Engineer: An aspartate ringed by antibody tyrosines and positive charges marks this site on a type II toxin-antitoxin RelE/ParE family toxin from Thalassolituus.

The target is: MNGFRVSNAAMNDLRGVAACTERTWGGQQRRDYLRRIDETFHFLANNPSLGSHCDYIAADLRKYPCGSHVIYYELDATGIFVVRVLHREMDVSAEIG

The starting antibody Fv is: VH: QVQLLESGAVLARPGTSVKISCKASGFNFTSASLHWVKQRPGQGLEWIGGNYIGEGTTMYDPKFQGRVTITADTSTSTVFMELSSLRSEDTAVYYCARKDFGALAYWGQGTLVTVSS VL: DIQMTQSPSSLSASVGDRVTITCKASQDISKWVSWYQQKPEKAPKSLIYYADDLQDGVPSRFSGSGSGTDYTLTISSLQPEDFATYYCLQGFSYPRTFGGGTKVEIK

A model of the two together, with the target as the first chain:
Amino acid sequence: MNGFRVSNAAMNDLRGVAACTERTWGGQQRRDYLRRIDETFHFLANNPSLGSHCDYIAADLRKYPCGSHVIYYELDATGIFVVRVLHREMDVSAEIG
Amino acid sequence: QVQLLESGAVLARPGTSVKISCKASGFNFTSASLHWVKQRPGQGLEWIGGNYIGEGTTMYDPKFQGRVTITADTSTSTVFMELSSLRSEDTAVYYCARKDFGALAYWGQGTLVTVSS
Amino acid sequence: DIQMTQSPSSLSASVGDRVTITCKASQDISKWVSWYQQKPEKAPKSLIYYADDLQDGVPSRFSGSGSGTDYTLTISSLQPEDFATYYCLQGFSYPRTFGGGTKVEIK
Repeated sequence: MNGFRVSNAAMNDLRGVAACTERTWGGQQRRDYLRRIDETFHFLANNPSLGSHCDYIAADLRKYPCGSHVIYYELDATGIFVVRVLHREMDVSAEIG
Repeated sequence: QVQLLESGAVLARPGTSVKISCKASGFNFTSASLHWVKQRPGQGLEWIGGNYIGEGTTMYDPKFQGRVTITADTSTSTVFMELSSLRSEDTAVYYCARKDFGALAYWGQGTLVTVSS
Repeated sequence: DIQMTQSPSSLSASVGDRVTITCKASQDISKWVSWYQQKPEKAPKSLIYYADDLQDGVPSRFSGSGSGTDYTLTISSLQPEDFATYYCLQGFSYPRTFGGGTKVEIK
């Protein structure tokens, strides 16, 4: 019964991902990519230790790649807490805040 | 339903040790981190330390390092806090709490420890 | 250690008032702040996590905001059950540190 919770900040990140993907690749690609991210959230909820530690950014933070993005999350008793979903080329220290 | 049930109140003498417990139910204990928080009478909250049970790691506030030991027993789903060399300023309520979402989301009812000379 | 300076230490307010409580961190904590309510003789109750995410079951009159070093808890229309002491907690680094608390009293 592992699940995930998405922060307000990560939900805003996902809205931006959706808009950018649709603008660049169209609505079908947007739907497919968001489904891939959602599937990755479920996967991480059941395998929360697979992400790499990001202690240099914040205590308890982990990261896991998904396509062109990186999912930043913490472990919870019932799965994961998704903190941010950022493009892999972004300066993470400048964006997490 | 999530529950954190703490052990009963303790009366102790200065210089002795106390060990209090926090029994967890309603969640996967080995996936959790459980933390201890001190509150002296009429005072604010103070983080003592935490136990990341699945990883087997423990973190302490330096102010308590050397006097406090936090342990877990997975067979009973129980976290313990032992505080040694007790002083009058250790008189406080001690809460256990489960961390979720970067926060202390679920709290026990607290254990009163009274240290009297 | 990161110090959390919470202000005011106490305030008096009437039912229906807008109440604002602030915490200032001694360094940038990147929204790793949570807020708690505590009534006398009771354990703290979690209200807000990650600066502005509302905990389940918490009324929508509670909100959080802020970034960097400056964070705010707001009660938009104070209710009788909101008279309590409020604390912030930083979760950016160890040791975790609480603010000093804000006692909200009836005027």

With each chain numbered sequentially, how do they meet?

Analyst: Every structure and outcome here is a computer prediction, with nothing measured in a lab. That aspartate is target D60, in a loop between the heavy and light chains. Heavy CDR-H3 lies along target E74 through F81, while light CDR-L2 reaches target R5, S7 and N8.

Engineer: What happens with heavy D100→N, light D56→E and light Y94→D?

Analyst: Computed binding goes down sharply. Heavy N100 still rests against target D76 but loses the hydrogen bond to the A77 backbone. Light E56 gives up the salt bridge to target R5. Light Y94 hydrogen-bonds to target D60, whereas D94 only grazes target A59 and may be repelled by the nearby acid. Any of these losses could matter.

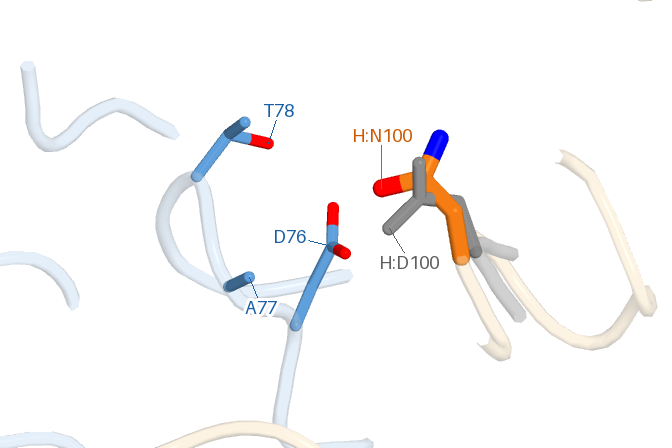
Heavy D100→N beside target D76, A77 and T78, with the old side chain gray, the new one orange and target residues blue. Dashes in these pictures mark polar contacts in a single prediction; the text goes by what most predictions agree on, which may be fewer bonds.

Engineer: How about heavy F101→R with light Y94→S and R96→L?

Analyst: It goes far down in computed binding, with no reliable pose. In the parent sequence, heavy F101 lies against target R5, D76 and F81, while light Y94 and R96 in CDR-L3 hold target D60. Serine has less reach than tyrosine and leucine cannot form a salt bridge, so that grip probably suffers.

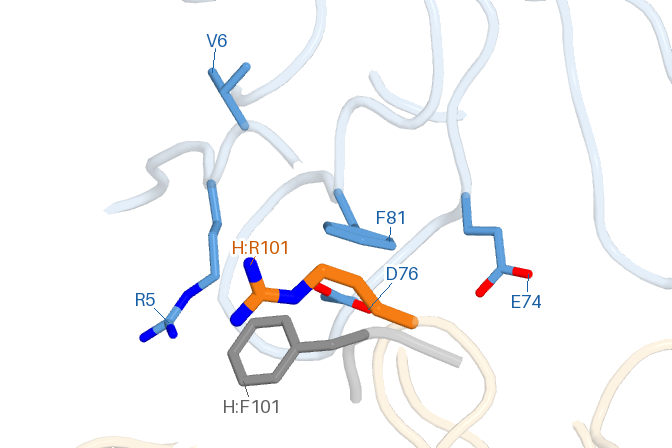
Heavy F101→R, overlaid on the parent's pose, near target R5, D76 and F81.

Engineer: And light Y49→D, F92→W and S93→Q?

Analyst: Computed binding drops steeply. In the parent, framework residue Y49 hydrogen-bonds to target R5 and touches F81. In CDR-L3, F92 rests on target A58 and S93 brushes target A59. The mutant's placement is uncertain, so lost aromatic contact or crowding of that loop are only guesses.

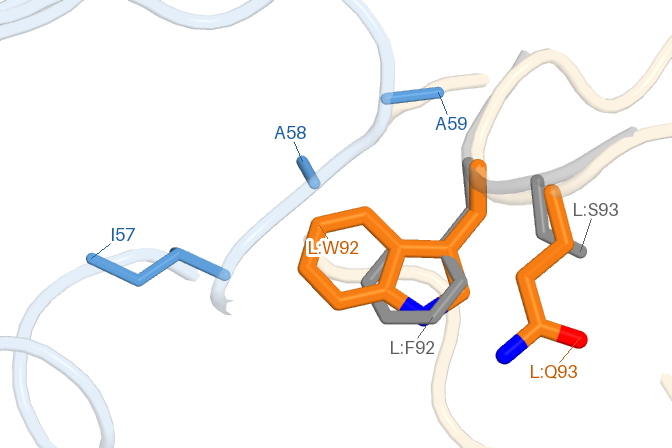
Light F92→W and S93→Q, overlaid on the parent's pose, by target I57, A58 and A59.

Engineer: What does heavy F101→R do alone?

Analyst: By itself it sends computed binding far down. No dependable pose emerges, but the change puts a positive charge where a hydrophobic ring meets target R5 and F81. Repulsion from R5 is a plausible cause. It also means the earlier mutant containing this change says little about its light-chain changes.

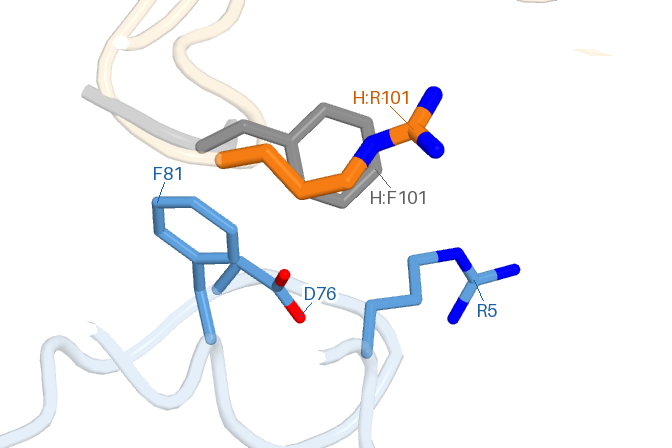
Heavy F101→R with target R5, D76 and F81.

Engineer: What about heavy Y52→M with light Q55→D and R96→H?

Analyst: Computed binding falls a long way, and the new contacts are unresolved. In the parent, heavy Y52 in CDR-H2 hydrogen-bonds to target D60 and light R96 pairs with its charge. Methionine and a mostly neutral histidine would be poor substitutes for those jobs. Light Q55 has no consistent contact to lose.

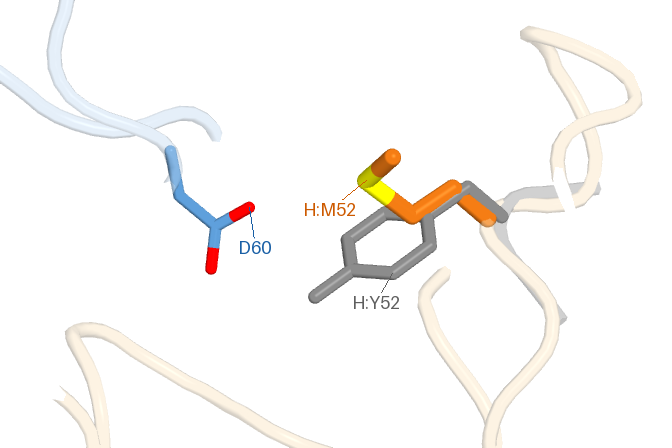
Heavy Y52→M, overlaid on the parent's pose, next to target D60.

Engineer: Suppose the only change is heavy D100→Y.

Analyst: Computed binding goes down heavily, without a trustworthy pose. Heavy D100 sits close to target D76, so removing its charge might look helpful. But it also hydrogen-bonds to the target A77 backbone, and a bulky ring may fit this turn badly.

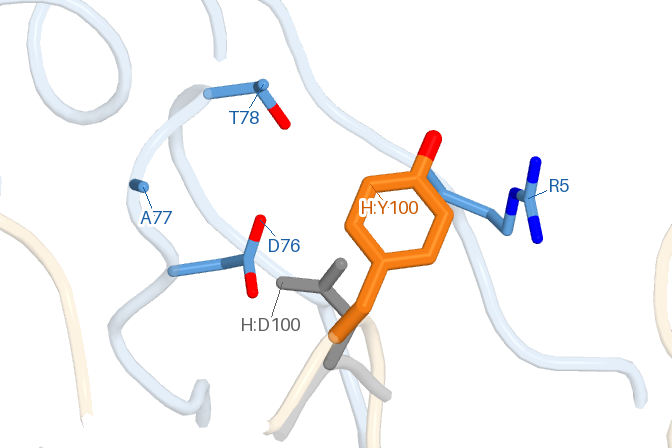
Heavy D100→Y among target R5, D76, A77 and T78.

Engineer: And heavy D100→Y together with light D53→S and Q55→E?

Analyst: Again computed binding ends up far below the parent's, with no settled placement. Light D53 in CDR-L2 normally hydrogen-bonds to both the side chain and backbone of target N8, which serine may not manage. The tyrosine is damaging enough alone, and the light changes do not rescue it.

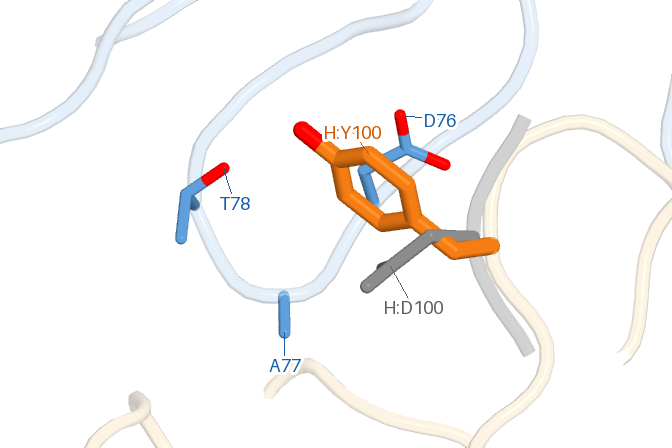
Heavy D100→Y, overlaid on the parent's pose, near target D76, A77 and T78.

Engineer: What does heavy F101→L do?

Analyst: Computed binding goes up, and this mutant becomes the parent sequence. Leucine keeps the contact with target R5 and F81 and the backbone hydrogen bond to D76, but no longer presses against D76. Light S30 and W32 gain contact with target I96, while heavy G102 loses its bond to target E74 and light Y49 its packing against target R5. A smaller hydrophobic side chain seems to fit better here.

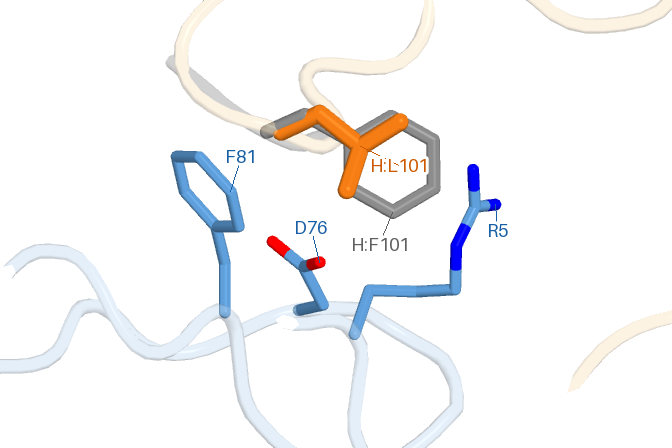
Heavy F101→L with target R5, D76 and F81.

Engineer: From there, how do heavy G102→D, light W32→I and light Y49→R fare?

Analyst: They take computed binding far down and leave the pose unclear. Light W32 in CDR-L1 spans target A58, L61, V83 and I96 and hydrogen-bonds to E74, which isoleucine could hardly reproduce. The other changes probably bring like charges together, heavy D102 near target E74 and light R49 near target R5.

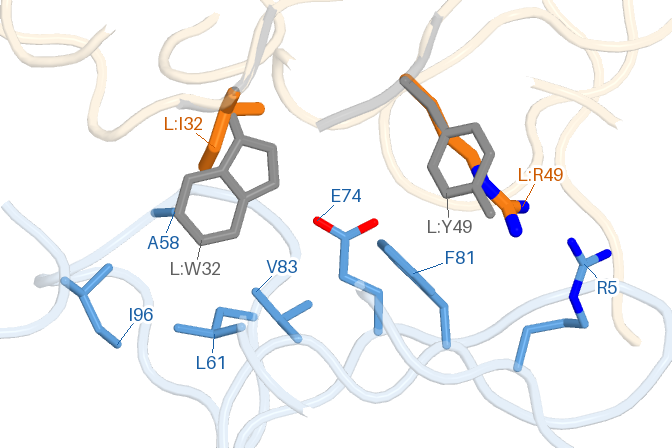
Light W32→I and Y49→R, overlaid on the parent's pose, with target R5, A58, E74, F81 and V83.

Engineer: What about light D53→E, F92→M and R96→K?

Analyst: Computed binding goes down sharply. Light E53 keeps the bond to the target N8 backbone but loses the one to its side chain. Light M92 retains target A58 and A59 but lets go of I57, and light K96 still pairs with target D60. Light W32 also loses its hydrogen bond to target E74 and its contact with I96. Small losses may add up, though they do not clearly explain so large a fall.

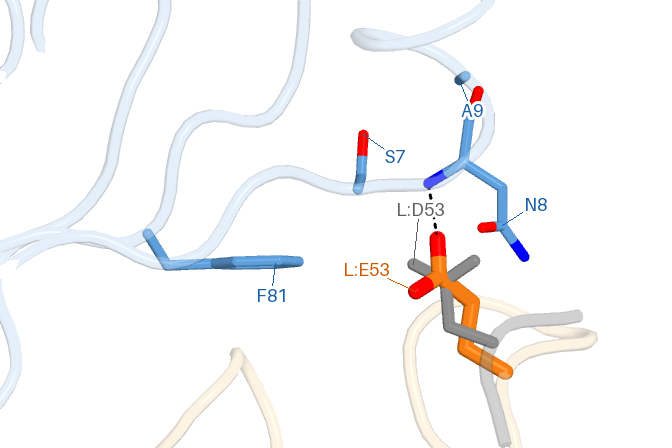
Light D53→E beside target S7, N8, A9 and F81.

Engineer: And heavy E55→D and L101→P with light W32→F?

Analyst: There is a large drop in computed binding, and no reliable structure to inspect. Heavy E55 in CDR-H2 forms a salt bridge with target R62 that a shorter acid may miss. Proline lacks a backbone NH, threatening the bond from heavy 101 to target D76, and phenylalanine cannot donate tryptophan's hydrogen bond to target E74.

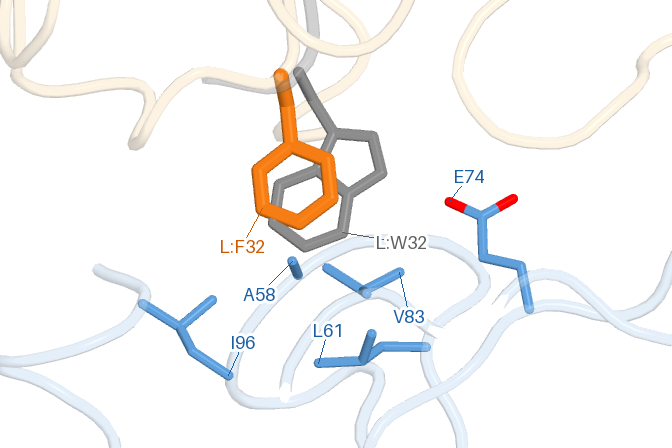
Light W32→F among target A58, L61, E74, V83 and I96.

Engineer: What if heavy L101→P and light W32→F come with heavy A32→S instead?

Analyst: Computed binding still goes far down. Heavy P101 touches target E74, D76 and F81, but the backbone bond to D76 and the contact with R5 are gone. Light F32 keeps only target A58 and L61, and heavy S32 skims target A77 as alanine does. Both the proline and the smaller ring are suspects.

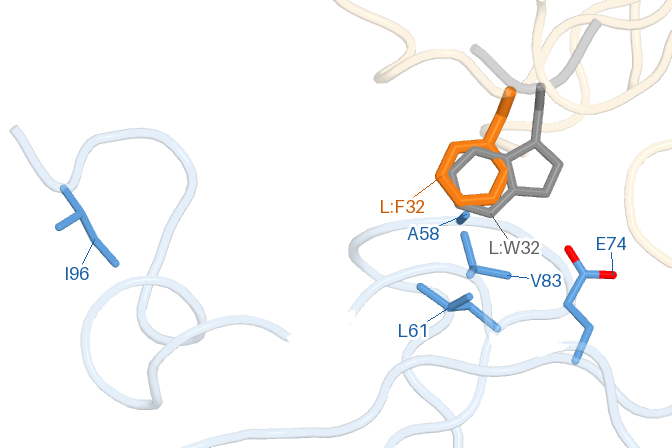
Light W32→F with target A58, L61, E74, V83 and I96.

Engineer: How about heavy S31→Y and A32→S with light V33→L?

Analyst: Down goes computed binding, by a wide margin. In the parent, both heavy CDR-H1 residues sit by target A77, and light V33 makes no lasting contact. Tyrosine might crowd the target loop, but with the pose uncertain, the contacts do not settle the cause.

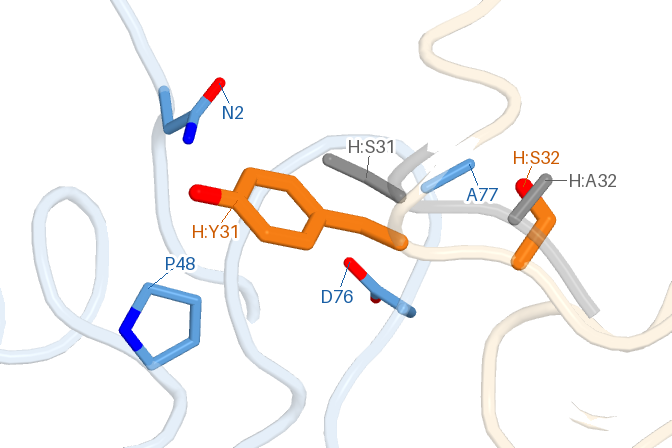
Heavy S31→Y and A32→S near target N2, P48, D76 and A77.

Engineer: And heavy A32→L and D100→L with light R96→K?

Analyst: This mutant's computed binding is far lower, and it cannot be placed with confidence. The leucines add hydrophobic bulk near target D76 and A77, where polar groups may fit better. Lysine keeps the charge facing target D60 but lacks arginine's broad hydrogen-bonding head. Their effects cannot be separated.

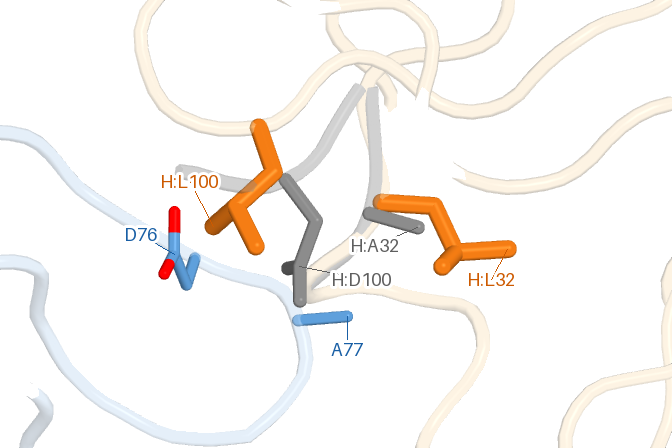
Heavy D100→L and A32→L, overlaid on the parent's pose, beside target D76 and A77.

Engineer: What comes of heavy S31→R and D100→E with light W32→F?

Analyst: Computed binding rises, and all three enter the parent sequence. Where serine only touches target A77, heavy R31 also reaches target P48 and hydrogen-bonds to N2 and the A45 backbone. Heavy E100 stays near target D76 but adds a hydrogen bond to T78. Light F32 keeps target A58 and V83 while losing L61, I96 and the E74 bond. The heavy-chain gains may outweigh those losses. Since phenylalanine is tolerated here, proline looks the likelier problem in the earlier mutants.

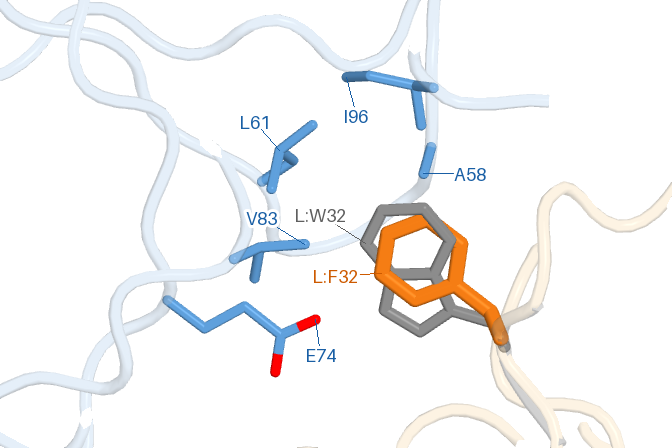
Light W32→F alongside target A58, L61, E74, V83 and I96.

Engineer: What about heavy Y52→R and G102→S with light G91→S?

Analyst: Computed binding goes up, so these are kept too. Heavy R52 replaces tyrosine's hydrogen bond to target D60 with a salt bridge and also bonds to the A59 backbone. Heavy S102 hydrogen-bonds to target E74 and rests on F81, both of which glycine hardly reaches. Heavy K99 leaves target D60 for D76 and the L75 backbone. Light S91 has no stable contact, and light F32 loses target V83. Better pairing with the target's acids is a likely reason, though no change is isolated.

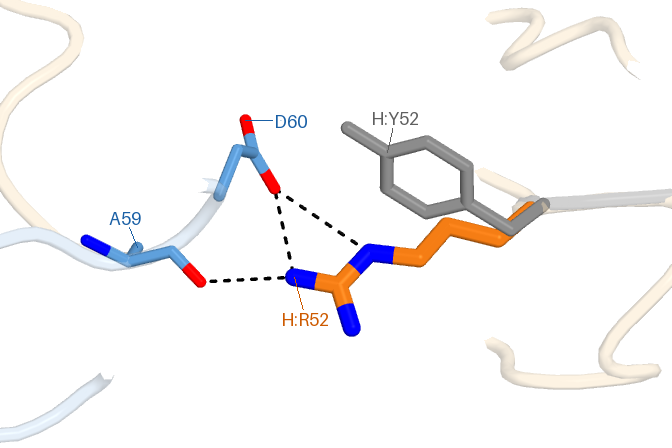
Heavy Y52→R beside target A59 and D60.

Engineer: Which design comes out best overall?

Analyst: That one, with predicted binding far above the start. It carries heavy S31→R, Y52→R, D100→E, F101→L and G102→S, plus light W32→F and G91→S.

Its sequence is: VH: QVQLLESGAVLARPGTSVKISCKASGFNFTRASLHWVKQRPGQGLEWIGGNRIGEGTTMYDPKFQGRVTITADTSTSTVFMELSSLRSEDTAVYYCARKELSALAYWGQGTLVTVSS VL: DIQMTQSPSSLSASVGDRVTITCKASQDISKFVSWYQQKPEKAPKSLIYYADDLQDGVPSRFSGSGSGTDYTLTISSLQPEDFATYYCLQSFSYPRTFGGGTKVEIK

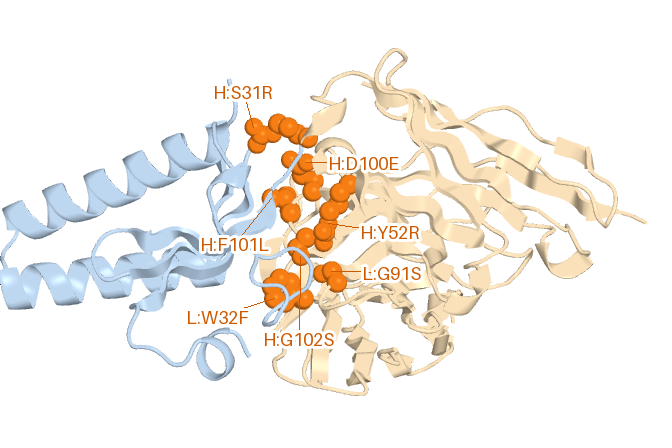
The whole final complex, with the target pale blue, the binder pale orange and side chains that differ from the start as orange spheres.

Engineer: So what does this target want from a binder?

Analyst: The predictions favor positive charges and hydrogen-bond donors at its acids: heavy R52 with light Y94 and R96 at target D60, and heavy K99 and S102 at target E74. They favor a compact hydrophobic residue with a free backbone NH at heavy 101, against target R5 and F81. Leucine there is the only gain traced to a single change.

Around that core, the best model has long polar side chains at heavy 31 and 100, and aromatics at light 32, 49, 50 and 92 over target A58, F81 and V83. Acids at heavy 55, light 53 and light 56 meet target R62, N8 and R5 respectively.

The clearest things to avoid are arginine at heavy 101 and tyrosine at heavy 100. On the weaker evidence of combined changes, the predictions also disfavor proline at heavy 101, removing the acid at heavy 100, and stripping away the partners of target D60, R5 or N8.